Scientist: The target is a phage tail terminator protein from Lactobacillaceae, and the site is a stretch of strands with the loops beside them. The binder is a nanobody.

Target sequence: MDFPERLVAEIRKLNLPIKTRIGNVGTDESAGFYPMPGGQVITEFMDGMKEQQLNYEYVIKSKDQDKAGDQLWAVSNFIEELDEIPSLDGSYDFEEITITSKPAQSQADEQGFFYWVVDFSAQIITYKKK

Starting nanobody: EVQLLESGGGEVQPGGSLRLSCAASGFTVGISAMSWYRQAPGKQREWVSVIAIRGNTNYAESVKGRFTISRDNAKNTLYLQMSSLRAEDTAVYYCAKLGPERLELDVYWGQGTLVTVKP

Predicted complex (target, then binder):
């Protein structure tokens, strides 16, 4: 199921100052998103089709608070308004993204990096379930 | 090196309360997504609760309203306050941290602490 790869491709179209990757942030200035536990199957149909909620956290690590904050709000507004995120392999249909916790700065680490974080949920329909 | 040490498990009567602790070293709890999982004998490990980097929390439906996840960033420690305990809450409880480079599959685990709710 290629939803994370399709989502990162959409975000990268914004050409934001810190390149977004799939996964957690690295040791230096970075941005990424990763799955969070607590996702749900909302509806399961007899033909194996499922309506699912997938939870994600998007994180920016940077020493530049204004750059990180501006980027996070841009990402948040953009993904919330996406109408389509088409699969390349037909494994899912996209329904919507909902921001479940608004962008906010978390605490700094010992090296002076600030962490800007938004939580979101993606509602999708999947067709090929093991 | 990431290390997680759970404590606070024990035996309790139904309706009772326990507070689990997870002392962390090798990373900063306040800038990591942290979770509790549990595994009952003969069952798969199941997710219980998560606290996100921002501090917002989420819970499995079976424990919502009864369990509270929290953290103390000054002590680098994660907590699970359990109340209104039931027999089905009997399990080994694990503290967990997501890995820095990979998706959820690189979860770091502690050794676990046993919670027994007697009938």
């Amino acid at each position: 199921m290629d939803f994370p790869e399709r989502l990162v491709a959409e975000i990268r179209k914004l050409n934001l100052p810190i390149k977004t990757r799939i996964g957690n942030v690295g040791t230096d200035e970075s941005a990424g998103f990763y799955p969070m536990p607590g996702g749900q199957v909302i509806t399961e149909f007899m033909d194996g089709m499922k309506e699912q909620q997938l939870n994600y956290e998007y994180v920016i690590k940077s020493k530049d608070q204004d750059k990180a904050g501006d980027q996070l709000w841009a990402v948040s507004n953009f993904i919330e308004e996406l109408d389509e995120i088409p699969s390349l392999d037909g494994s899912y249909d996209f329904e919507e993204i909902t921001i479940t916790s608004k962008p906010a700065q978390s605490q700094a680490d010992e090296q002076g990096f600030f962490y800007w974080v938004v939580d979101f949920s993606a509602q999708i329909i999947t067709y090929k379930k093991k | 090196e990431v290390q997680l040490l759970e404590s606070g498990g024990g035996e309790v009567q139904p309706g009772g309360s326990l507070r689990l602790s997870c002392a962390a070293s090798g990373f900063t709890v306040g800038i990591s997504a942290m979770s509790w999982y549990r595994q009952a004998p003969g069952k798969q490990r199941e997710w219980v609760s998560v606290i996100a980097i921002r501090g917002n929390t989420n819970y499995a439906e079976s424990v919502k309203g009864r369990f509270t996840i929290s953290r103390d960033n000054a002590k680098n420690t994660l907590y699970l306050q359990m109340s209104s305990l039931r027999a089905e809450d009997t399990a080994v409880y694990y503290c967990a941290k997501l890995g820095p480079e990979r998706l959820e599959l690189d979860v770091y685990w502690g050794q676990g602490t046993l919670v027994t709710v007697k009938p």

How do the two meet?

Colleague: Every structure and outcome here is computed, and none is measured. Numbering sequentially along each chain, the nanobody's CDR1 rests on target Met36, Gln107, Asp109 and Tyr115, while CDR2 covers the strands around target Glu57, Val117 and Asp119. Framework Trp47 lies against target Pro37 and Gly38, and CDR3 reaches target Ile22. Each variant is compared with the parent sequence, meaning the best design so far.

Scientist: Assume S35M+A52R is introduced. Is binding predicted to drop?

Colleague: Yes, it's predicted to drop. Ser35 in CDR1 grazes target Pro37, and Ala52 in CDR2 grazes target Met36, Glu57 and Asp119. The variant has no reliable pose. The larger side chains may lack room, but neither can be blamed individually.

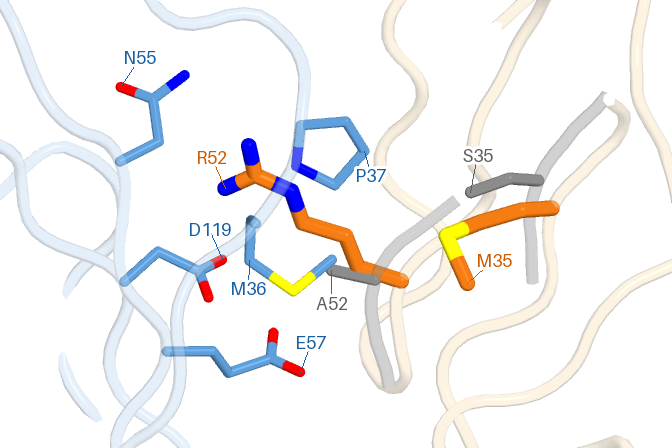
S35M+A52R near target Met36, Pro37, Glu57 and Asp119, with old side chains gray, new ones orange and target residues blue. Each close-up shows one of several predicted models, with close polar atoms joined by dashes; the text counts only contacts that most of the models share.

Scientist: Does R54F strengthen binding?

Colleague: No, predicted binding gets weaker. Arg54 in CDR2 lies against target Ser101, Ala104 and Val117 and hydrogen-bonds to the backbone of target Lys102. A phenyl ring cannot make that bond, which may matter, though the variant can't be placed with confidence.

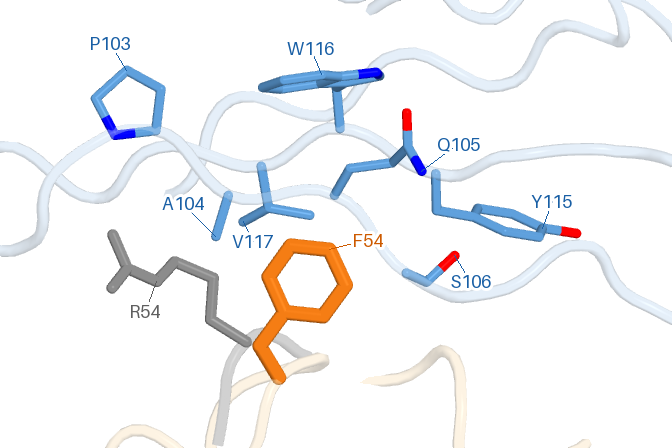
R54F beside target Ala104, Ser106, Tyr115 and Val117.

Scientist: Is I53N a neutral change?

Colleague: No, it's predicted to be detrimental. Ile53 in CDR2 sits on target Glu57, Val59 and Val117, with a backbone hydrogen bond to that glutamate. The new pose is uncertain, but a polar amide plausibly suits the valines less well.

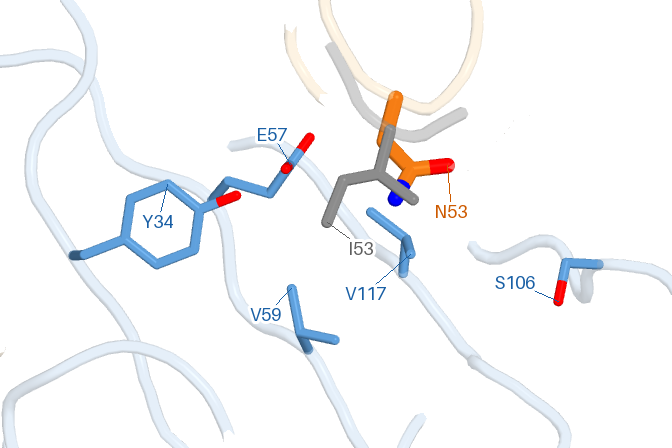
I53N among target Glu57, Val59 and Val117.

Scientist: Tell me plainly whether R102G helps or harms.

Colleague: It helps greatly in the prediction, and this becomes the parent sequence. Arg102 in CDR3 has no stable contact, and glycine only brushes target Asn24 and Val25. Nearby, however, binder Pro100 gains a backbone-to-backbone hydrogen bond with target Val25 and settles against target Val59 and Tyr115. I infer that glycine's small size or backbone freedom lets the loop fit closer.

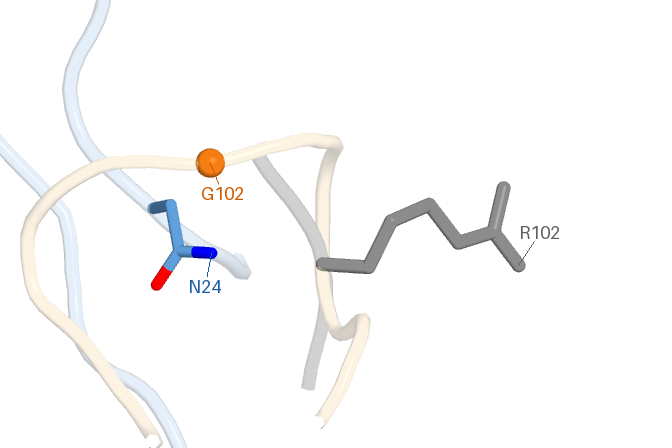
R102G beside target Asn24.

Scientist: Suppose G99I+G102S goes in. Is binding expected to fall?

Colleague: Yes, it's expected to fall sharply. In CDR3, Gly99 skims target Asn24 and Tyr34, whereas Ile99 finds no lasting partner, and Ser102 just reaches target Pro35. Despite gains elsewhere, binder Pro100 loses its hold on target Val25 and Val59. The loop may need one or both glycines for its shape.

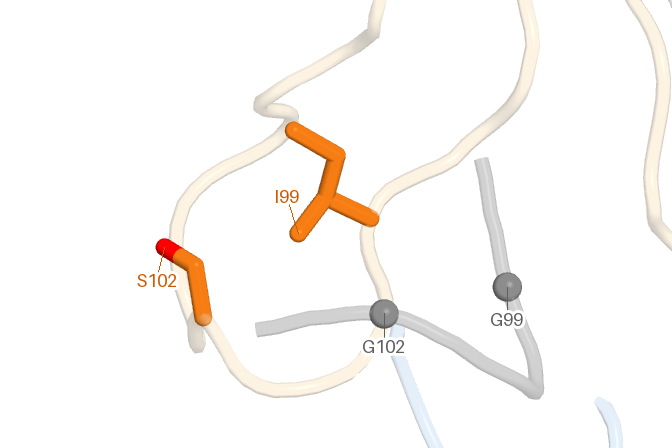
G99I+G102S, with no target residue close enough to be drawn.

Scientist: Does T28I make binding stronger?

Colleague: No, computed binding stays about the same, so the mutation isn't kept. Thr28 in CDR1 lightly touches target Gln107, while isoleucine leans on target Asp109. A hydrocarbon against a charged side chain probably offers little.

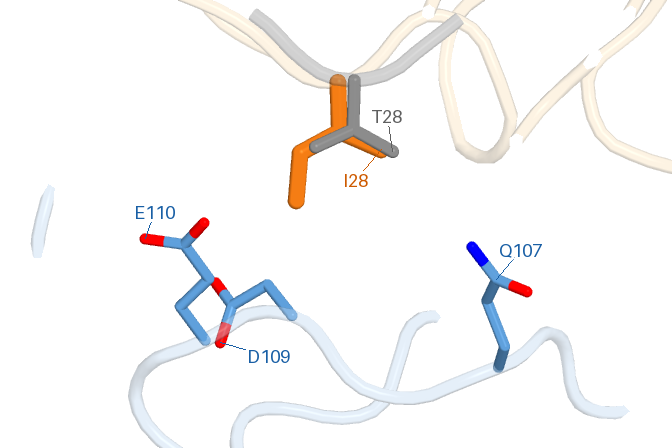
T28I near target Gln107, Asp109 and Glu110.

Scientist: Is G99I+L103Y neutral for binding?

Colleague: No, it's modelled as detrimental. Leu103 in CDR3 only brushes target Asn24, while tyrosine rests on target Pro4, Glu5 and Ile22 and hydrogen-bonds to that glutamate. But Ile99 again has no steady partner, and binder Pro100 loses target Val25, Val59 and Tyr115. Both variants carrying G99I unsettle that proline, which makes the mutation a suspect, although it is never tried alone.

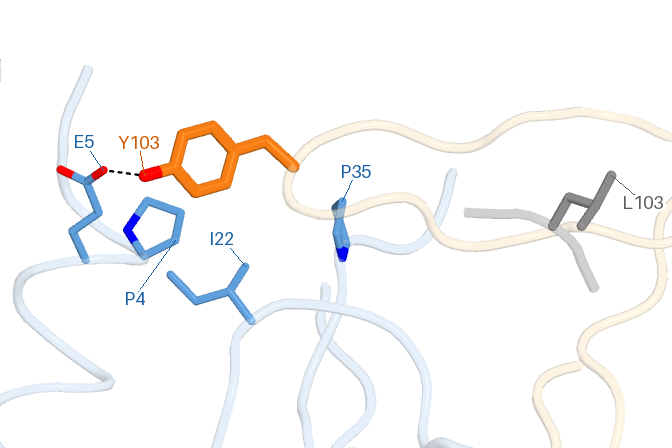
L103Y with target Pro4, Glu5, Ile22 and Pro35.

Scientist: Does E101V help or harm?

Colleague: It harms predicted binding severely. Glu101 in CDR3 forms a salt bridge with target Lys61 and both touches and hydrogen-bonds to target Tyr115, though it sits near the like charge of target Asp109. Valine leaves no dependable pose. Losing those polar bonds presumably outweighs any relief from repulsion.

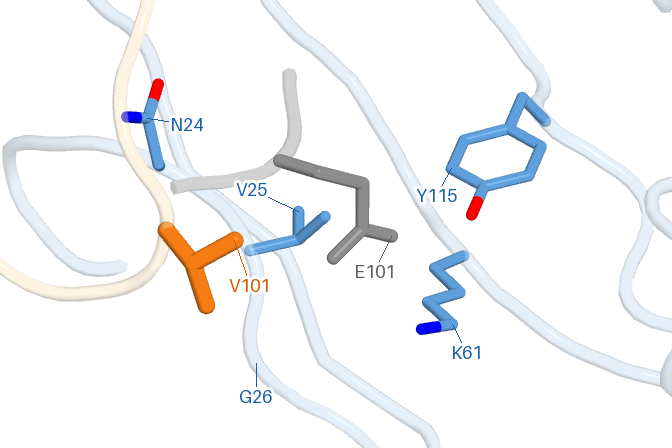
E101V near target Asn24, Lys61 and Tyr115.

Scientist: Assume I31M+G102T is introduced. Does predicted binding drop?

Colleague: Yes, the predicted drop is large. Ile31 in CDR1 nestles against target Gln107, Asp109 and Tyr115, and binder Gly102 skims target Asn24 and Val25. Methionine might fit poorly, or threonine might constrain CDR3, but the pose is uncertain and their effects can't be separated.

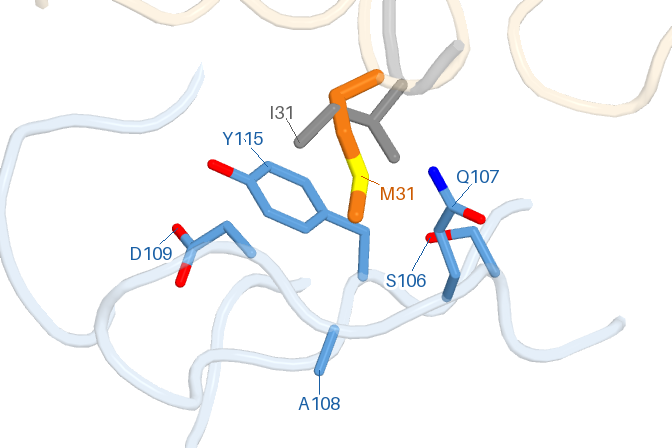
I31M beside target Gln107, Asp109 and Tyr115.

Scientist: Does P100F strengthen binding?

Colleague: Yes, it's predicted to, and it joins the parent sequence. Pro100 in CDR3 contacts target Tyr34, Val59 and Tyr115 and bonds to the backbone of target Val25. Phenylalanine instead lies across target Gly23, Asn24, Tyr34 and Pro35, with backbone hydrogen bonding to that asparagine. Binder Glu101 loses its salt bridge and its bond to target Tyr115, but escapes target Asp109. Binder Gly30 and Arg54 gain backbone hydrogen bonds to target Ser106 and Glu57, respectively. The benefit may come from both the broad ring and the resettled interface.

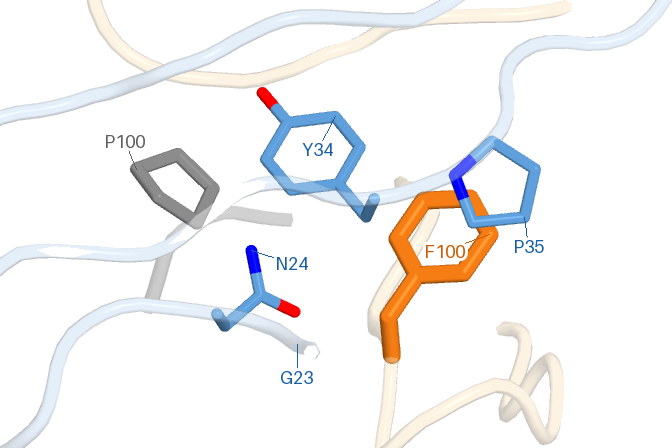
P100F with target Gly23, Asn24, Tyr34 and Pro35.

Scientist: Is T28L+R54S a neutral change?

Colleague: No, it's predicted to be beneficial, and both mutations enter the parent sequence. Binder position 28 moves from target Gln107 to Asp109. Arg54 stretches across the target from Ser101 to Asp119, whereas serine keeps the backbone bond to target Glu57 and adds hydrogen bonds to Glu57 and Asp119. Binder Asn56 loses its bond to target Ser101. A small hydroxyl between carboxylates is a plausible source of the gain, but neither mutation is isolated.

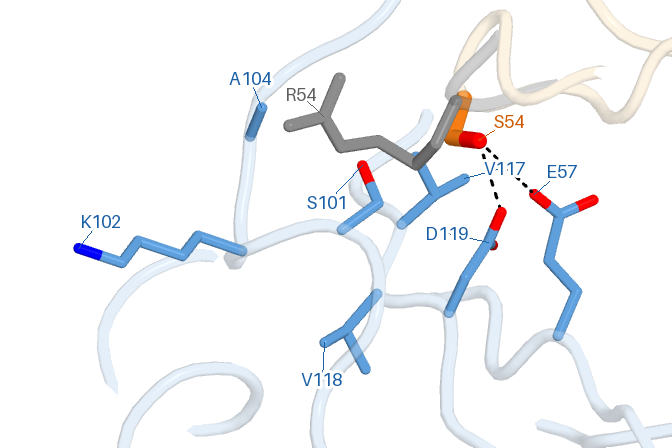
R54S among target Glu57, Ser101, Val117 and Asp119.

Scientist: Tell me whether L98F helps or harms.

Colleague: It harms, by the prediction. Either residue at this CDR3 position rests on target Pro37, but with phenylalanine, binder Asn58, Phe100 and Leu103 lose their packing against target Gly38, Asn24 and Pro35, respectively. The ring seems to disturb its surroundings without adding a partner.

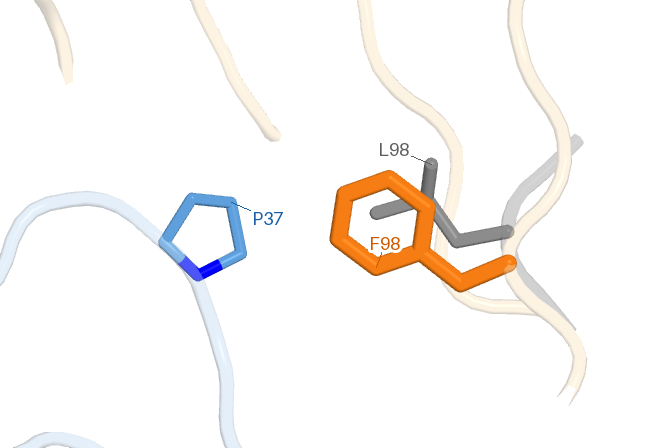
L98F beside target Pro37.

Scientist: Suppose I53N+S54H is made. Is binding predicted to drop?

Colleague: Yes, it's predicted to drop steeply. Binder Asn53 gains a hydrogen bond to target Ser106, and binder His54 gains one to target Ser101. Yet serine's side-chain bonds to target Glu57 and Asp119 disappear, and binder Asn58 lets go of target Gly38. I53N is already unfavorable alone in the starting design, so both mutations may contribute.

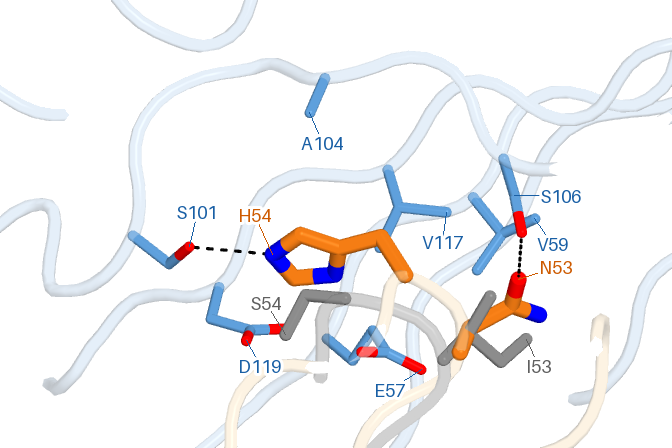
I53N+S54H with target Glu57, Ser101, Ser106, Val117 and Asp119.

Scientist: Does S54Y tighten binding?

Colleague: No, modelled binding gets much weaker. Tyrosine gives up serine's acidic partners, hydrogen-bonding to target Asn24 and lying on target Val59, Tyr115 and Val117. The nanobody shifts, and CDR1 loses contacts with target Ser106, Gln107 and Asp109. This suggests the ring doesn't fit where serine sits.

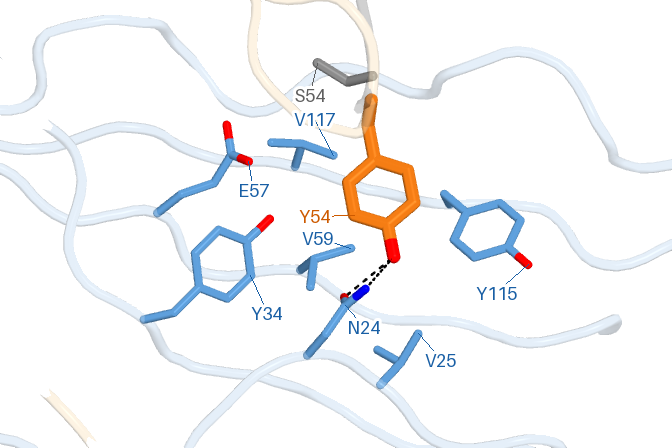
S54Y near target Asn24, Glu57, Val59, Tyr115 and Val117.

Scientist: Is S54K neutral as far as binding goes?

Colleague: No, it's predicted to be highly detrimental. Lysine might seem suited to target Glu57 and Asp119, but it forms no salt bridge. Much like the earlier arginine, it runs along target Ser101, Val117 and Asp119 to the backbone of target Lys102. That reach apparently can't replace serine's hydrogen bonds to the acids.

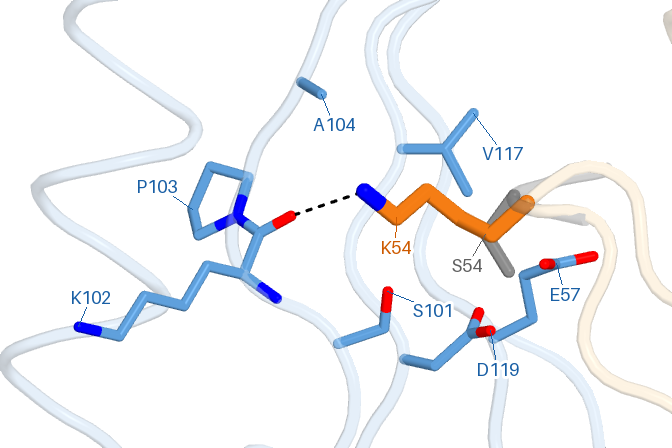
S54K with target Glu57, Ser101, Lys102, Val117 and Asp119.

Scientist: Plainly, does I53L help or harm?

Colleague: Neither, really, in the prediction, so the parent sequence keeps Ile53. Leucine preserves the backbone bond to target Glu57 and the contact with target Val117, while trading packing on that glutamate for target Val59 and Tyr115. Set beside asparagine, this suggests that hydrophobic character matters more here than exact branching.

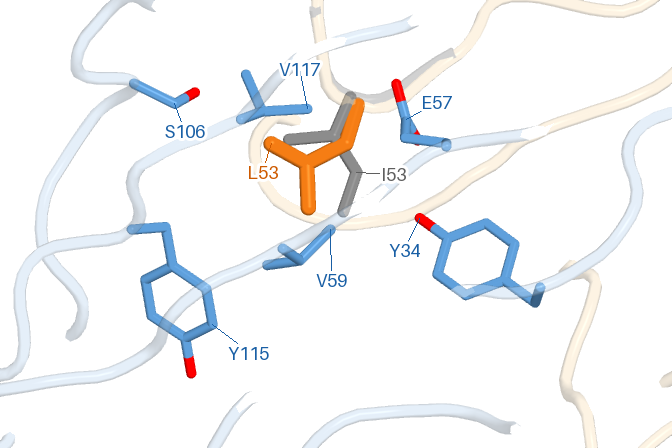
I53L among target Glu57, Val59, Tyr115 and Val117.

Scientist: Assume G102I is introduced. Is binding expected to drop?

Colleague: Yes, it's expected to drop a long way. Binder Gly102 now grazes target Ile22 and Gly23, while isoleucine holds no stable contact. Binder Phe100 picks up target Met36, but binder Val50 loses it, and binder Asn58 no longer packs against target Gly38. As with arginine, serine and threonine, a side chain here may hinder the way CDR3 lies.

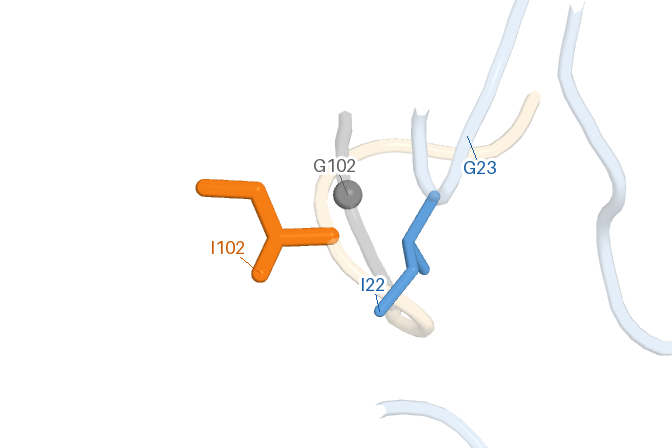
G102I near target Ile22 and Gly23.

Scientist: Does L28I strengthen binding?

Colleague: No, predicted binding stays about level, and Leu28 remains. Both isomers lean on target Asp109, so this CDR1 position seems indifferent to their difference in shape.

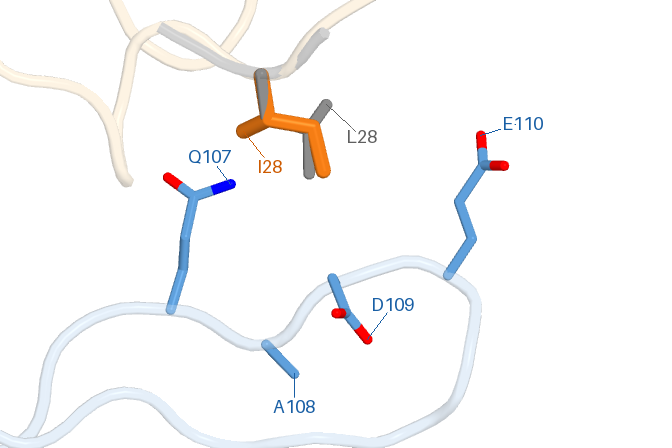
L28I beside target Gln107, Asp109 and Glu110.

Scientist: Which design ranks best overall?

Colleague: The one carrying T28L+R54S+P100F+R102G. It is predicted to bind far better than the start, and its interface is modelled with confidence.

Its sequence: EVQLLESGGGEVQPGGSLRLSCAASGFLVGISAMSWYRQAPGKQREWVSVIAISGNTNYAESVKGRFTISRDNAKNTLYLQMSSLRAEDTAVYYCAKLGFEGLELDVYWGQGTLVTVKP

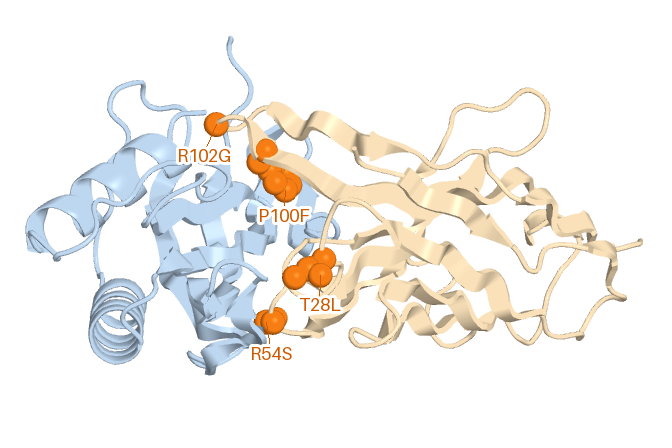
The whole final complex, with the target pale blue, the binder pale orange and the side chains that differ from the start as orange spheres.

Scientist: So what does this target want from a binder?

Colleague: In CDR2, the predictions favor isoleucine or leucine at 53 against target Val117, and a small hydrogen-bonding serine at 54 between target Glu57 and Asp119. In CDR3, they favor phenylalanine at 100 over target Asn24, Tyr34 and Pro35, leucine at 98 on target Pro37, and glycine at 102 and probably 99. Glutamate at 101 is preferred to valine, although that comparison precedes P100F, which removes its salt bridge.

Around these, binder Ile31 rests on target Gln107 and Tyr115, and binder Ala33, Trp47, Val50 and Asn58 cover the target loop from Met36 to Gly38. Binder position 28 appears tolerant.

The predictions disfavor asparagine at 53, long or aromatic side chains at 54, a ring at 98, added bulk at 102, and enlarging 35 and 52 together. They also warn against judging a mutation by its own new contacts, since a local gain can come with losses across the rest of the interface.